A lone tyrosine, the only aromatic residue in the site, sits on a beta strand of our target, a DUF2147 domain-containing protein from Alphaproteobacteria. Valines and isoleucines share the site's strands, with a few polar residues and loops nearby.

The target sequence: MTKLALGFAPVLFFLASPALANDLHGTRWVTANGSGIIQIVACGTKTCGRIVGPGPRADRNAPTTDTKNPNPNLRSRSIVGLSILTGFTAQPDGKFTGGQIYDPTEGKTYRSEFRLKKDGKLEVKGCVGPICVGQTWTPAS

The binder is a nanobody (VHH), which starts as: QLQLVESGGGLVQAGGSMRLSCAASRNVDFPLVGWHRQAPGKQRELVAKIFMGVAEYADSVKGRFTISRDNTKNTVYLQMNSLKVEDTAVYYCAAVRGSDKLEYWGQGTQVTVSS

This is the structural model for those sequences.
């Protein structure tokens, strides 16, 4: 007996549904500049995204550890496996909000949201104060 | 005090190229920088911006203009190729400073494209 939960949730345990719309867990994305491949994953009750490997335009000389992190204790952690999208909540309109994006090349974190666009690409926004800038990430094959 | 200064403008023939530069007077953090332009009698429009290493362009300049930045020199560039008379405008550098989240603007540099 499956009924979509109030507000439908776990459903997913499921399938279906067109999912609530935008069940992106497990999907992989090439970042806008092509440097990384990010997989969307569950992280507790939130949605996250972690680097699973270099993208097609990755700089072969880029550091493999998180050397720019402002916390010295985190600088030795591997870039592969690092969560750069963290803390997102899926919204009924298909956006993932309330999260952050971390840029390991700068060691900086920005407020963020993302959504799947109608053309199948992912719009990922980073914000500085009231101003946000979107990037387009493309599906990884 | 903290100022953005554009340079590199001038007169160029259609089909030509030009590179604009924007430098900050102090080495401060500008996570979001961009170029805008204003043609005579028109509203100011975004030309290009760059954030976290990813550039975004107005449709009218895609494929012809390239924004880049050199953080070691605290400088942002706009490379303009295949220039058209319609690109004639005053070009402004703008940036958002990370610490105060305020937007800063330069005084502008004139670009004139002759046919």
């Amino acid at each position: 007996m499956t009924k979509l939960a109030l507000g439908f949730a776990p459903v997913l345990f499921f399938l279906a549904s067109p999912a609530l719309a935008n069940d992106l867990h497990g999907t992989r994305w090439v970042t806008a500049n092509g440097s990384g491949i990010i997989q969307i994953v569950a992280c507790g009750t939130k949605t996250c995204g972690r680097i699973v490997g270099p993208g097609p335009r990755a700089d072969r000389n880029a550091p493999t550890t998180d050397t720019k992190n402002p916390n010295p204790n985190l600088r030795s952690r591997s870039i592969v496996g690092l969560s750069i999208l963290t803390g997102f909540t899926a919204q009924p309109d298909g956006k993932f909000t309330g999260g952050q994006i971390y840029d390991p090349t700068e060691g900086k974190t920005y407020r963020s949201e993302f959504r799947l666009k109608k053309d199948g690409k992912l719009e990922v926004k980073g914000c500085v104060g009231p101003i946000c800038v979107g990037q387009t990430w493309t599906p990884a094959s | 005090q903290l100022q953005l200064v554009e340079s590199g403008g001038g007169l160029v023939q259609a089909g030509g190229s030009m590179r604009l530069s924007c430098a900050a007077s102090r080495n401060v953090d500008f996570p979001l920088v961009g170029w805008h332009r204003q043609a005579p009698g028109k509203q100011r429009e975004l030309v290009a911006k760059i954030f976290m290493g990813v550039a975004e362009y107005a449709d009218s300049v895609k494929g012809r203009f390239t924004i880049s930045r050199d953080n070691t020199k605290n400088t942002v560039y706009l490379q303009m190729n295949s220039l058209k008379v319609e690109d004639t405008a005053v070009y402004y550098c703008a940036a958002v400073r990370g610490s105060d989240k305020l937007e800063y603007w330069g005084q502008g540099t004139q670009v004139t494209v002759s046919s």

That tyrosine is Y110, numbering sequentially along each chain. The nanobody's CDR1 and CDR2 loops initially cover it and the target's V133, while CDR3 reaches toward target V128 and G129. All structures and outcomes here are computed predictions, and none comes from an experiment.

## Trial 1: Position 52

What does M to F at position 52, in CDR2, do? It underperforms the starting design in silico. Methionine lies against the target's I101, D103 and Y110, but with phenylalanine no reliable binding pose emerges. A rigid ring may fit poorly where a flexible chain can settle, and M52 stays.

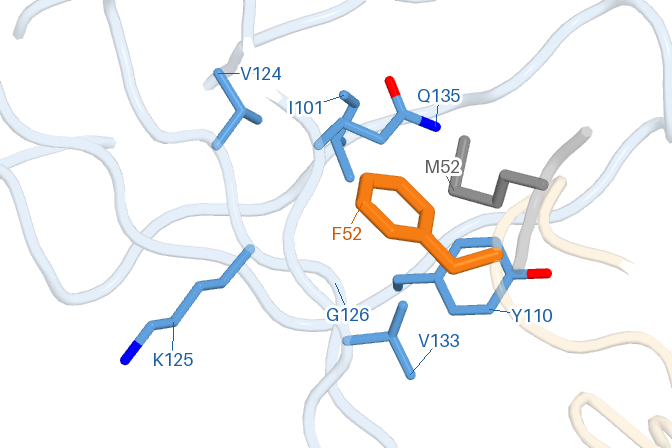
M to F at position 52, with the old side chain in gray, the new one in orange and target residues, including I101 and Y110, in blue. The close-ups each come from a single predicted structure, whose polar contacts are dashed; the discussion ignores those that don't recur across predictions.

## Trial 2: Position 54

How does V to L at position 54, also in CDR2, fare? It underperforms by a wide margin. Valine nestles against target A32 and Q135, whereas the leucine variant cannot be placed with confidence. Leucine branches farther from the backbone, which may be awkward here.

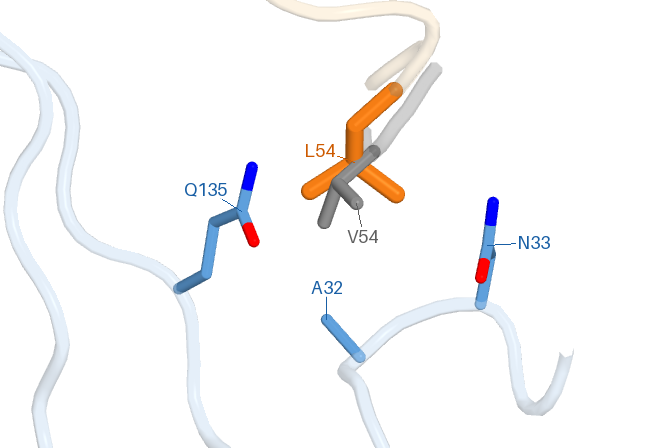
V to L at position 54, beside target A32, N33 and Q135.

## Trial 3: Position 32

What about L to I at position 32, in CDR1? This mutation outperforms the start in silico and is carried forward. Leucine touches target I131 and V133, while isoleucine touches V128 and V133. In CDR3, the binder's L102 picks up target P130, and its K101 lets go of V128 and G129. The two side chains are equally large and similarly greasy, so shape probably makes the difference.

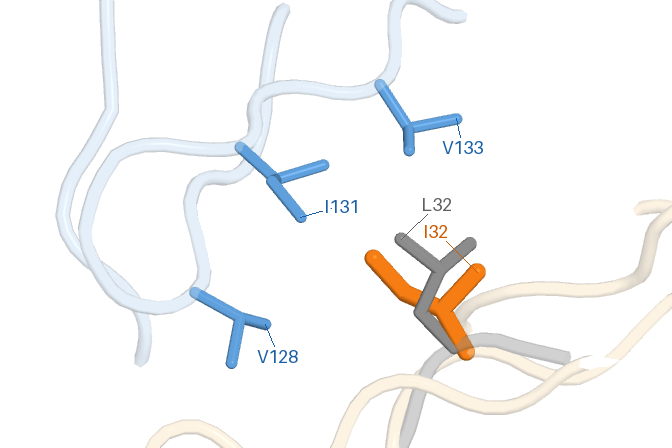
L to I at position 32, among target V128, I131 and V133.

## Trial 4: Position 51

What follows from F to Y at position 51, in CDR2? The variant heavily underperforms the best design so far. Phenylalanine rests on target Y110, G126, V128 and V133, with a backbone hydrogen bond to Q135. Tyrosine leaves the pose uncertain, perhaps because its hydroxyl finds neither room nor a partner on this mostly nonpolar patch.

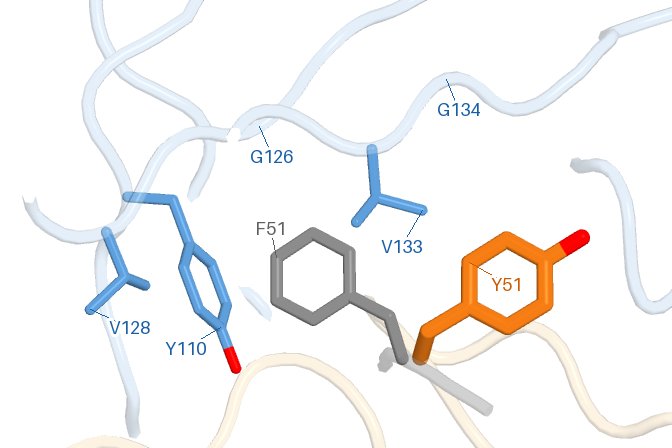
F to Y at position 51, with target Y110, G126, V128 and V133.

## Trial 5: Position 51

And F to R at position 51? It too underperforms badly, and the ring's contacts give way to no dependable pose. Burying a long, charged side chain against the target's valines is likely to be costly.

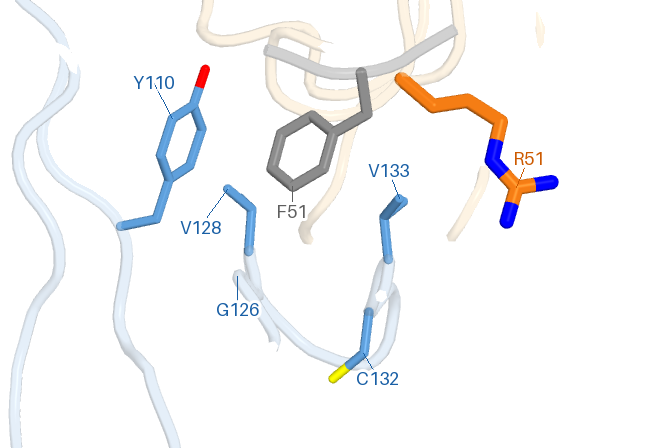
F to R at position 51, near target Y110, V128 and V133.

## Trial 6: Position 56

Does E to Q at position 56, in CDR2, matter? Yes, it outperforms in silico and joins the best design so far. Glutamate only grazes target G134, whereas glutamine hydrogen bonds to that residue's backbone. An amide can donate a hydrogen bond and a charged carboxylate cannot, which plausibly explains the gain.

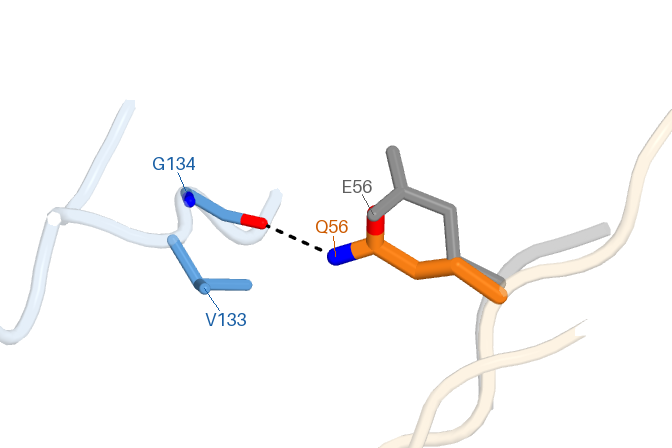
E to Q at position 56, next to target V133 and G134.

## Trial 7: Position 52

How does M to L at position 52 compare? Leucine underperforms, so methionine remains. Both side chains meet target I101, D103 and Y110, and the contacts alone do not explain the gap.

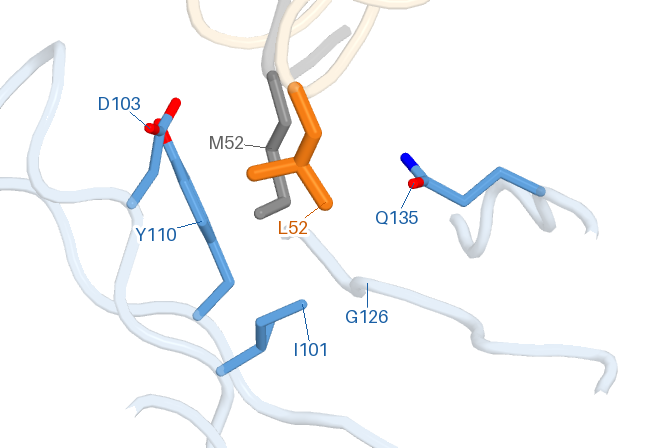
M to L at position 52, with target I101, D103 and Y110.

## Trial 8: Position 54

What comes of V to I at position 54? The result is about level, and valine is retained. Isoleucine keeps target A32 and Q135 and adds N33, to no evident benefit. Like valine, it branches right next to the backbone, which may be why it is tolerated where leucine is not.

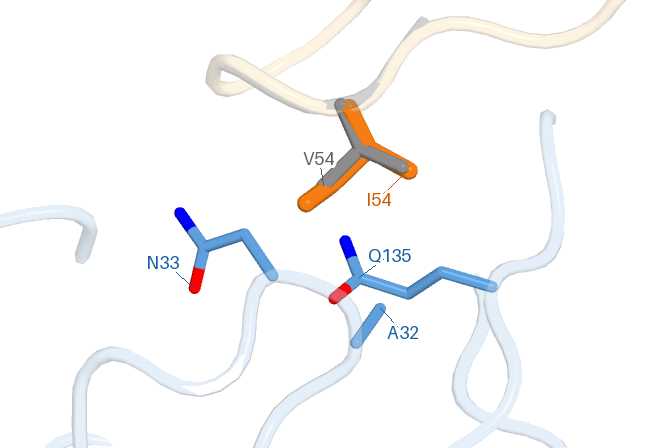
V to I at position 54, alongside target A32, N33 and Q135.

## Trial 9: Position 102

What happens with L to Y at position 102, in CDR3? The design underperforms sharply in silico. Leucine leans on target P130 and I131, but tyrosine makes no lasting contact with the target. The larger, more polar ring seems unable to take over that spot.

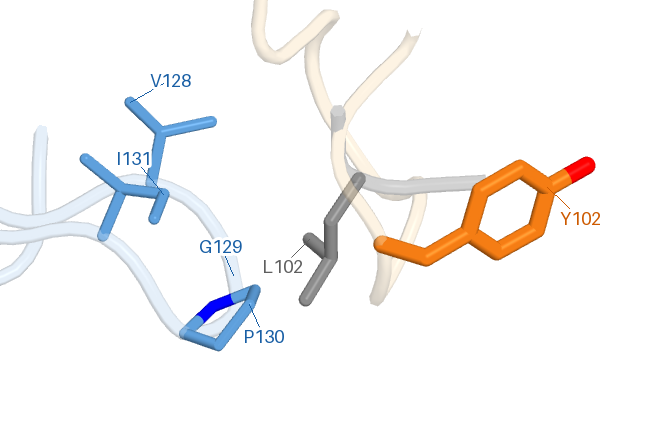
L to Y at position 102, near target P130 and I131.

## Trial 10: Position 31

Where does P to L at position 31, in CDR1, lead? It underperforms by a long way. Proline sits against target Y110 and V128, and with leucine the complex has no convincing pose. Extra bulk or a looser loop backbone could be responsible.

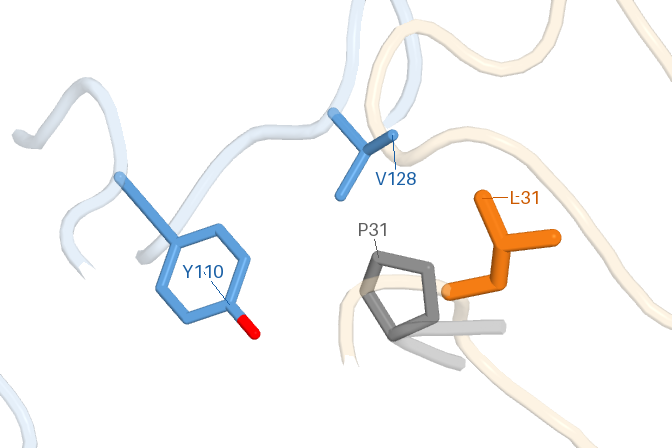
P to L at position 31, with the variant laid onto the earlier design's pose beside target Y110 and V128.

## Trial 11: Position 54

How about V to W at position 54? It underperforms in silico and is set aside. Tryptophan leaves target A32, spreads over I101, V124, K125, V133 and G134, and both touches and hydrogen bonds to Q135.

Elsewhere, binder I32 gains target I131, binder K101 regains G129, and binder K49 bonds to the backbone of C132. However, the binder's Q56 loses its bond to G134, and its L102 and E103 release P130 and I131, respectively. Accommodating the big ring may cost more than its new contacts return.

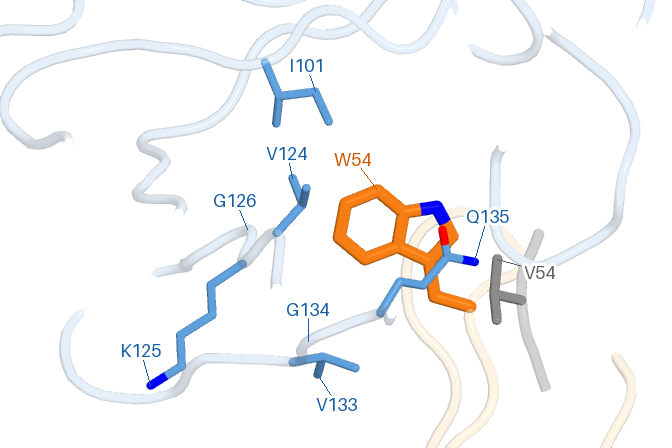
V to W at position 54, among target I101, V124, K125, V133 and Q135.

## Trial 12: Position 51

What is the effect of F to A at position 51? It roughly ties with the best design so far, which keeps F51. Alanine holds on to target Y110 and V133 but loses G126 and V128, and the pose shifts. Binder P31 gains a backbone hydrogen bond to Y110 and binder I32 reaches C127 and I131, while binder V54 and L102 part from target A32 and P130. The rearrangement appears to compensate for the missing ring.

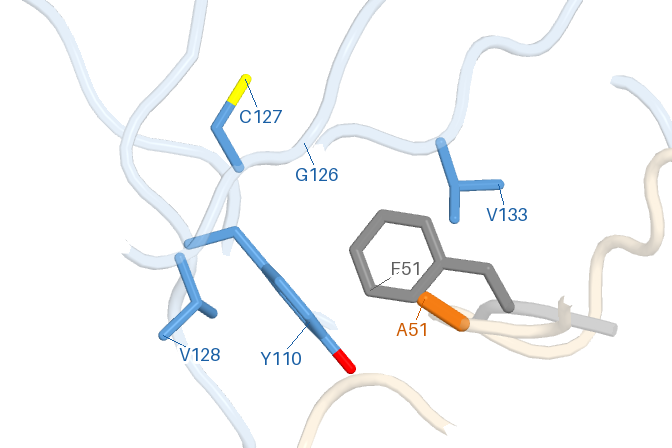
F to A at position 51, with target Y110, G126, C127, V128 and V133.

## Trial 13: Position 101

How does K to Y at position 101, in CDR3, turn out? Tyrosine outperforms lysine in silico, and the mutation is kept. By this stage lysine has no stable contact, whereas tyrosine lies along target V128, G129 and P130. A flat ring probably suits this nonpolar stretch well enough to outweigh binder L102 losing P130 and binder E103 losing I131.

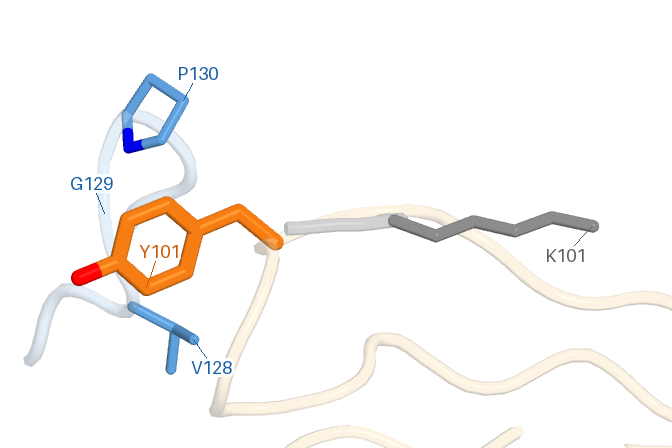
K to Y at position 101, with the old binder laid onto the new pose by target V128, G129 and P130.

## Trial 14: Position 31

What does P to A at position 31 bring? The variant underperforms severely. Proline's fit against target Y110 and V128 is replaced by an uncertain pose. Alanine is small, so excess bulk cannot be the whole story at this position.

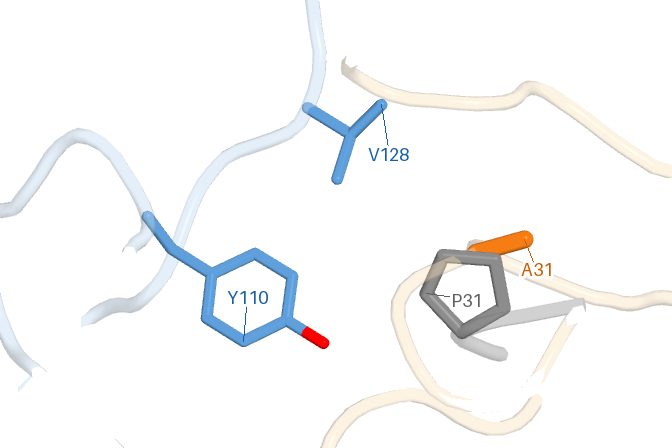
P to A at position 31, facing target Y110 and V128.

## Trial 15: Position 32

How does the design respond to I to F at position 32? It strongly underperforms in silico. Phenylalanine keeps target V128 and V133 and adds I131, while binder F51 loses V128 and gains a backbone hydrogen bond to Q135. The new ring may crowd F51, though the contacts do not clearly account for so large a drop.

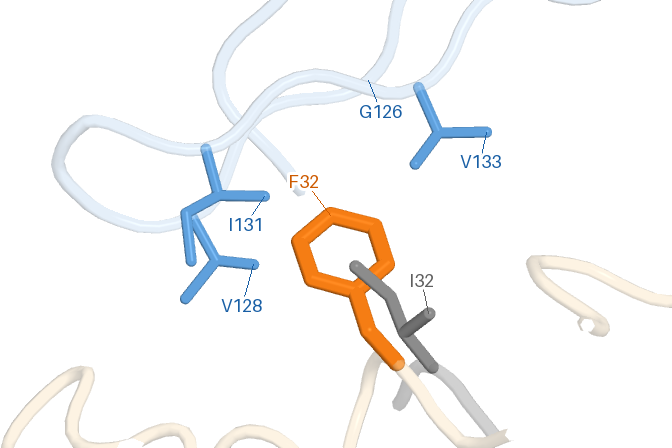
I to F at position 32, amid target V128, I131 and V133.

## Trial 16: Position 31

What of P to T at position 31? Threonine underperforms by a large margin. It only brushes target K108, Y110 and V128, where proline sits snugly on the latter two. A polar side chain looks like a poor substitute for that compact ring.

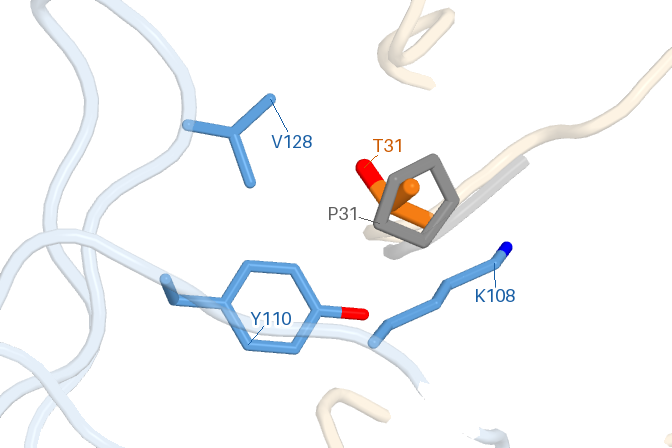
P to T at position 31, near target K108, Y110 and V128.

## Trial 17: Position 31

And P to F at position 31? This also greatly underperforms, with no trustworthy pose to replace proline's hold on target Y110 and V128. Small, polar and bulky replacements all fare badly, suggesting that proline's shape or its restraint on the backbone is what counts.

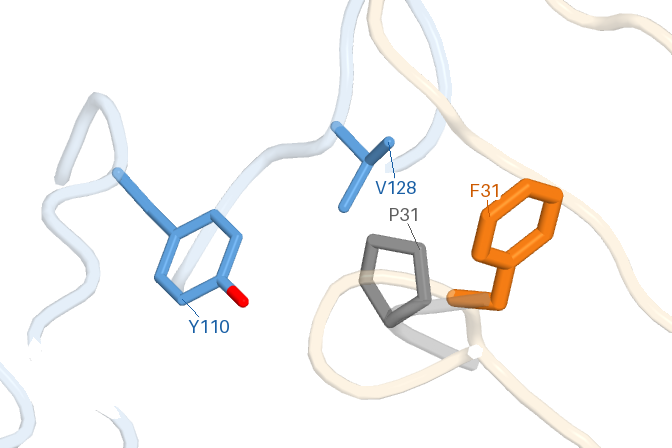
P to F at position 31, with the variant laid onto the earlier design's pose near target Y110 and V128.

## Trial 18: Position 101

What changes with Y to R at position 101? Arginine underperforms in silico, so tyrosine stays. It still reaches target V128 and G129 but misses P130. Binder I32 gains target I131 and binder F51 gains a backbone hydrogen bond to Q135, yet these apparently do not make up for losing a ring against proline.

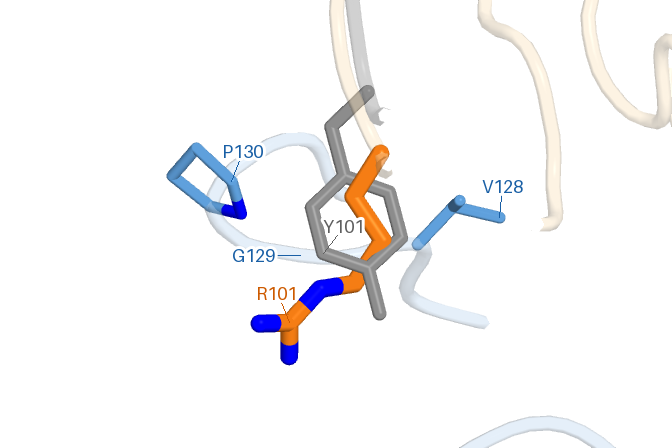
Y to R at position 101, beside target V128, G129 and P130.

## The best design

The overall best carries L to I at position 32, E to Q at position 56 and K to Y at position 101. It far outperforms the start in silico, and its interface is predicted with confidence.

Its sequence: QLQLVESGGGLVQAGGSMRLSCAASRNVDFPIVGWHRQAPGKQRELVAKIFMGVAQYADSVKGRFTISRDNTKNTVYLQMNSLKVEDTAVYYCAAVRGSDYLEYWGQGTQVTVSS

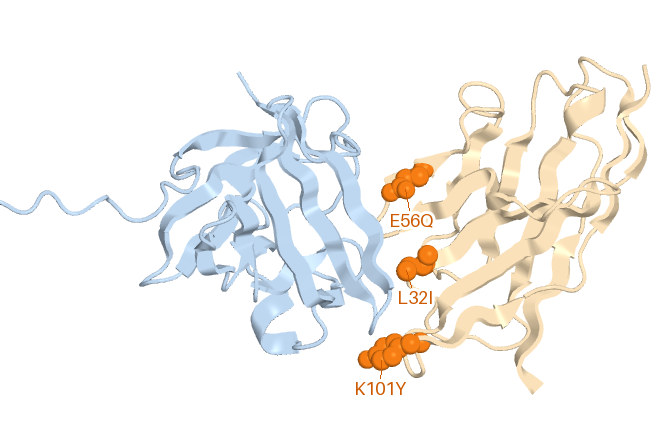
The whole final complex, with the target in pale blue, the binder in pale orange and the side chains that differ from the start as orange spheres.

## What this target wants

The predictions favor closely fitting nonpolar side chains over the target's Y110, V128 and V133. In CDR1, that means proline at binder position 31 and isoleucine at 32, ahead of leucine or phenylalanine. In CDR2, position 51 takes phenylalanine, or alanine with a shifted pose, and 52 prefers flexible methionine to leucine or phenylalanine.

Around that core, the predictions favor valine or isoleucine at binder position 54 and glutamine at 56 to hydrogen bond with the backbone of target G134. In CDR3, tyrosine at 101 covers the target from V128 to P130, while V96, never varied here, meets target I131.

The changes to avoid are replacing the binder's P31, putting tyrosine or arginine at 51, leucine or tryptophan at 54, or tyrosine at 102. On this surface, a side chain's fit seems a better guide to predicted binding than how much of the target it touches.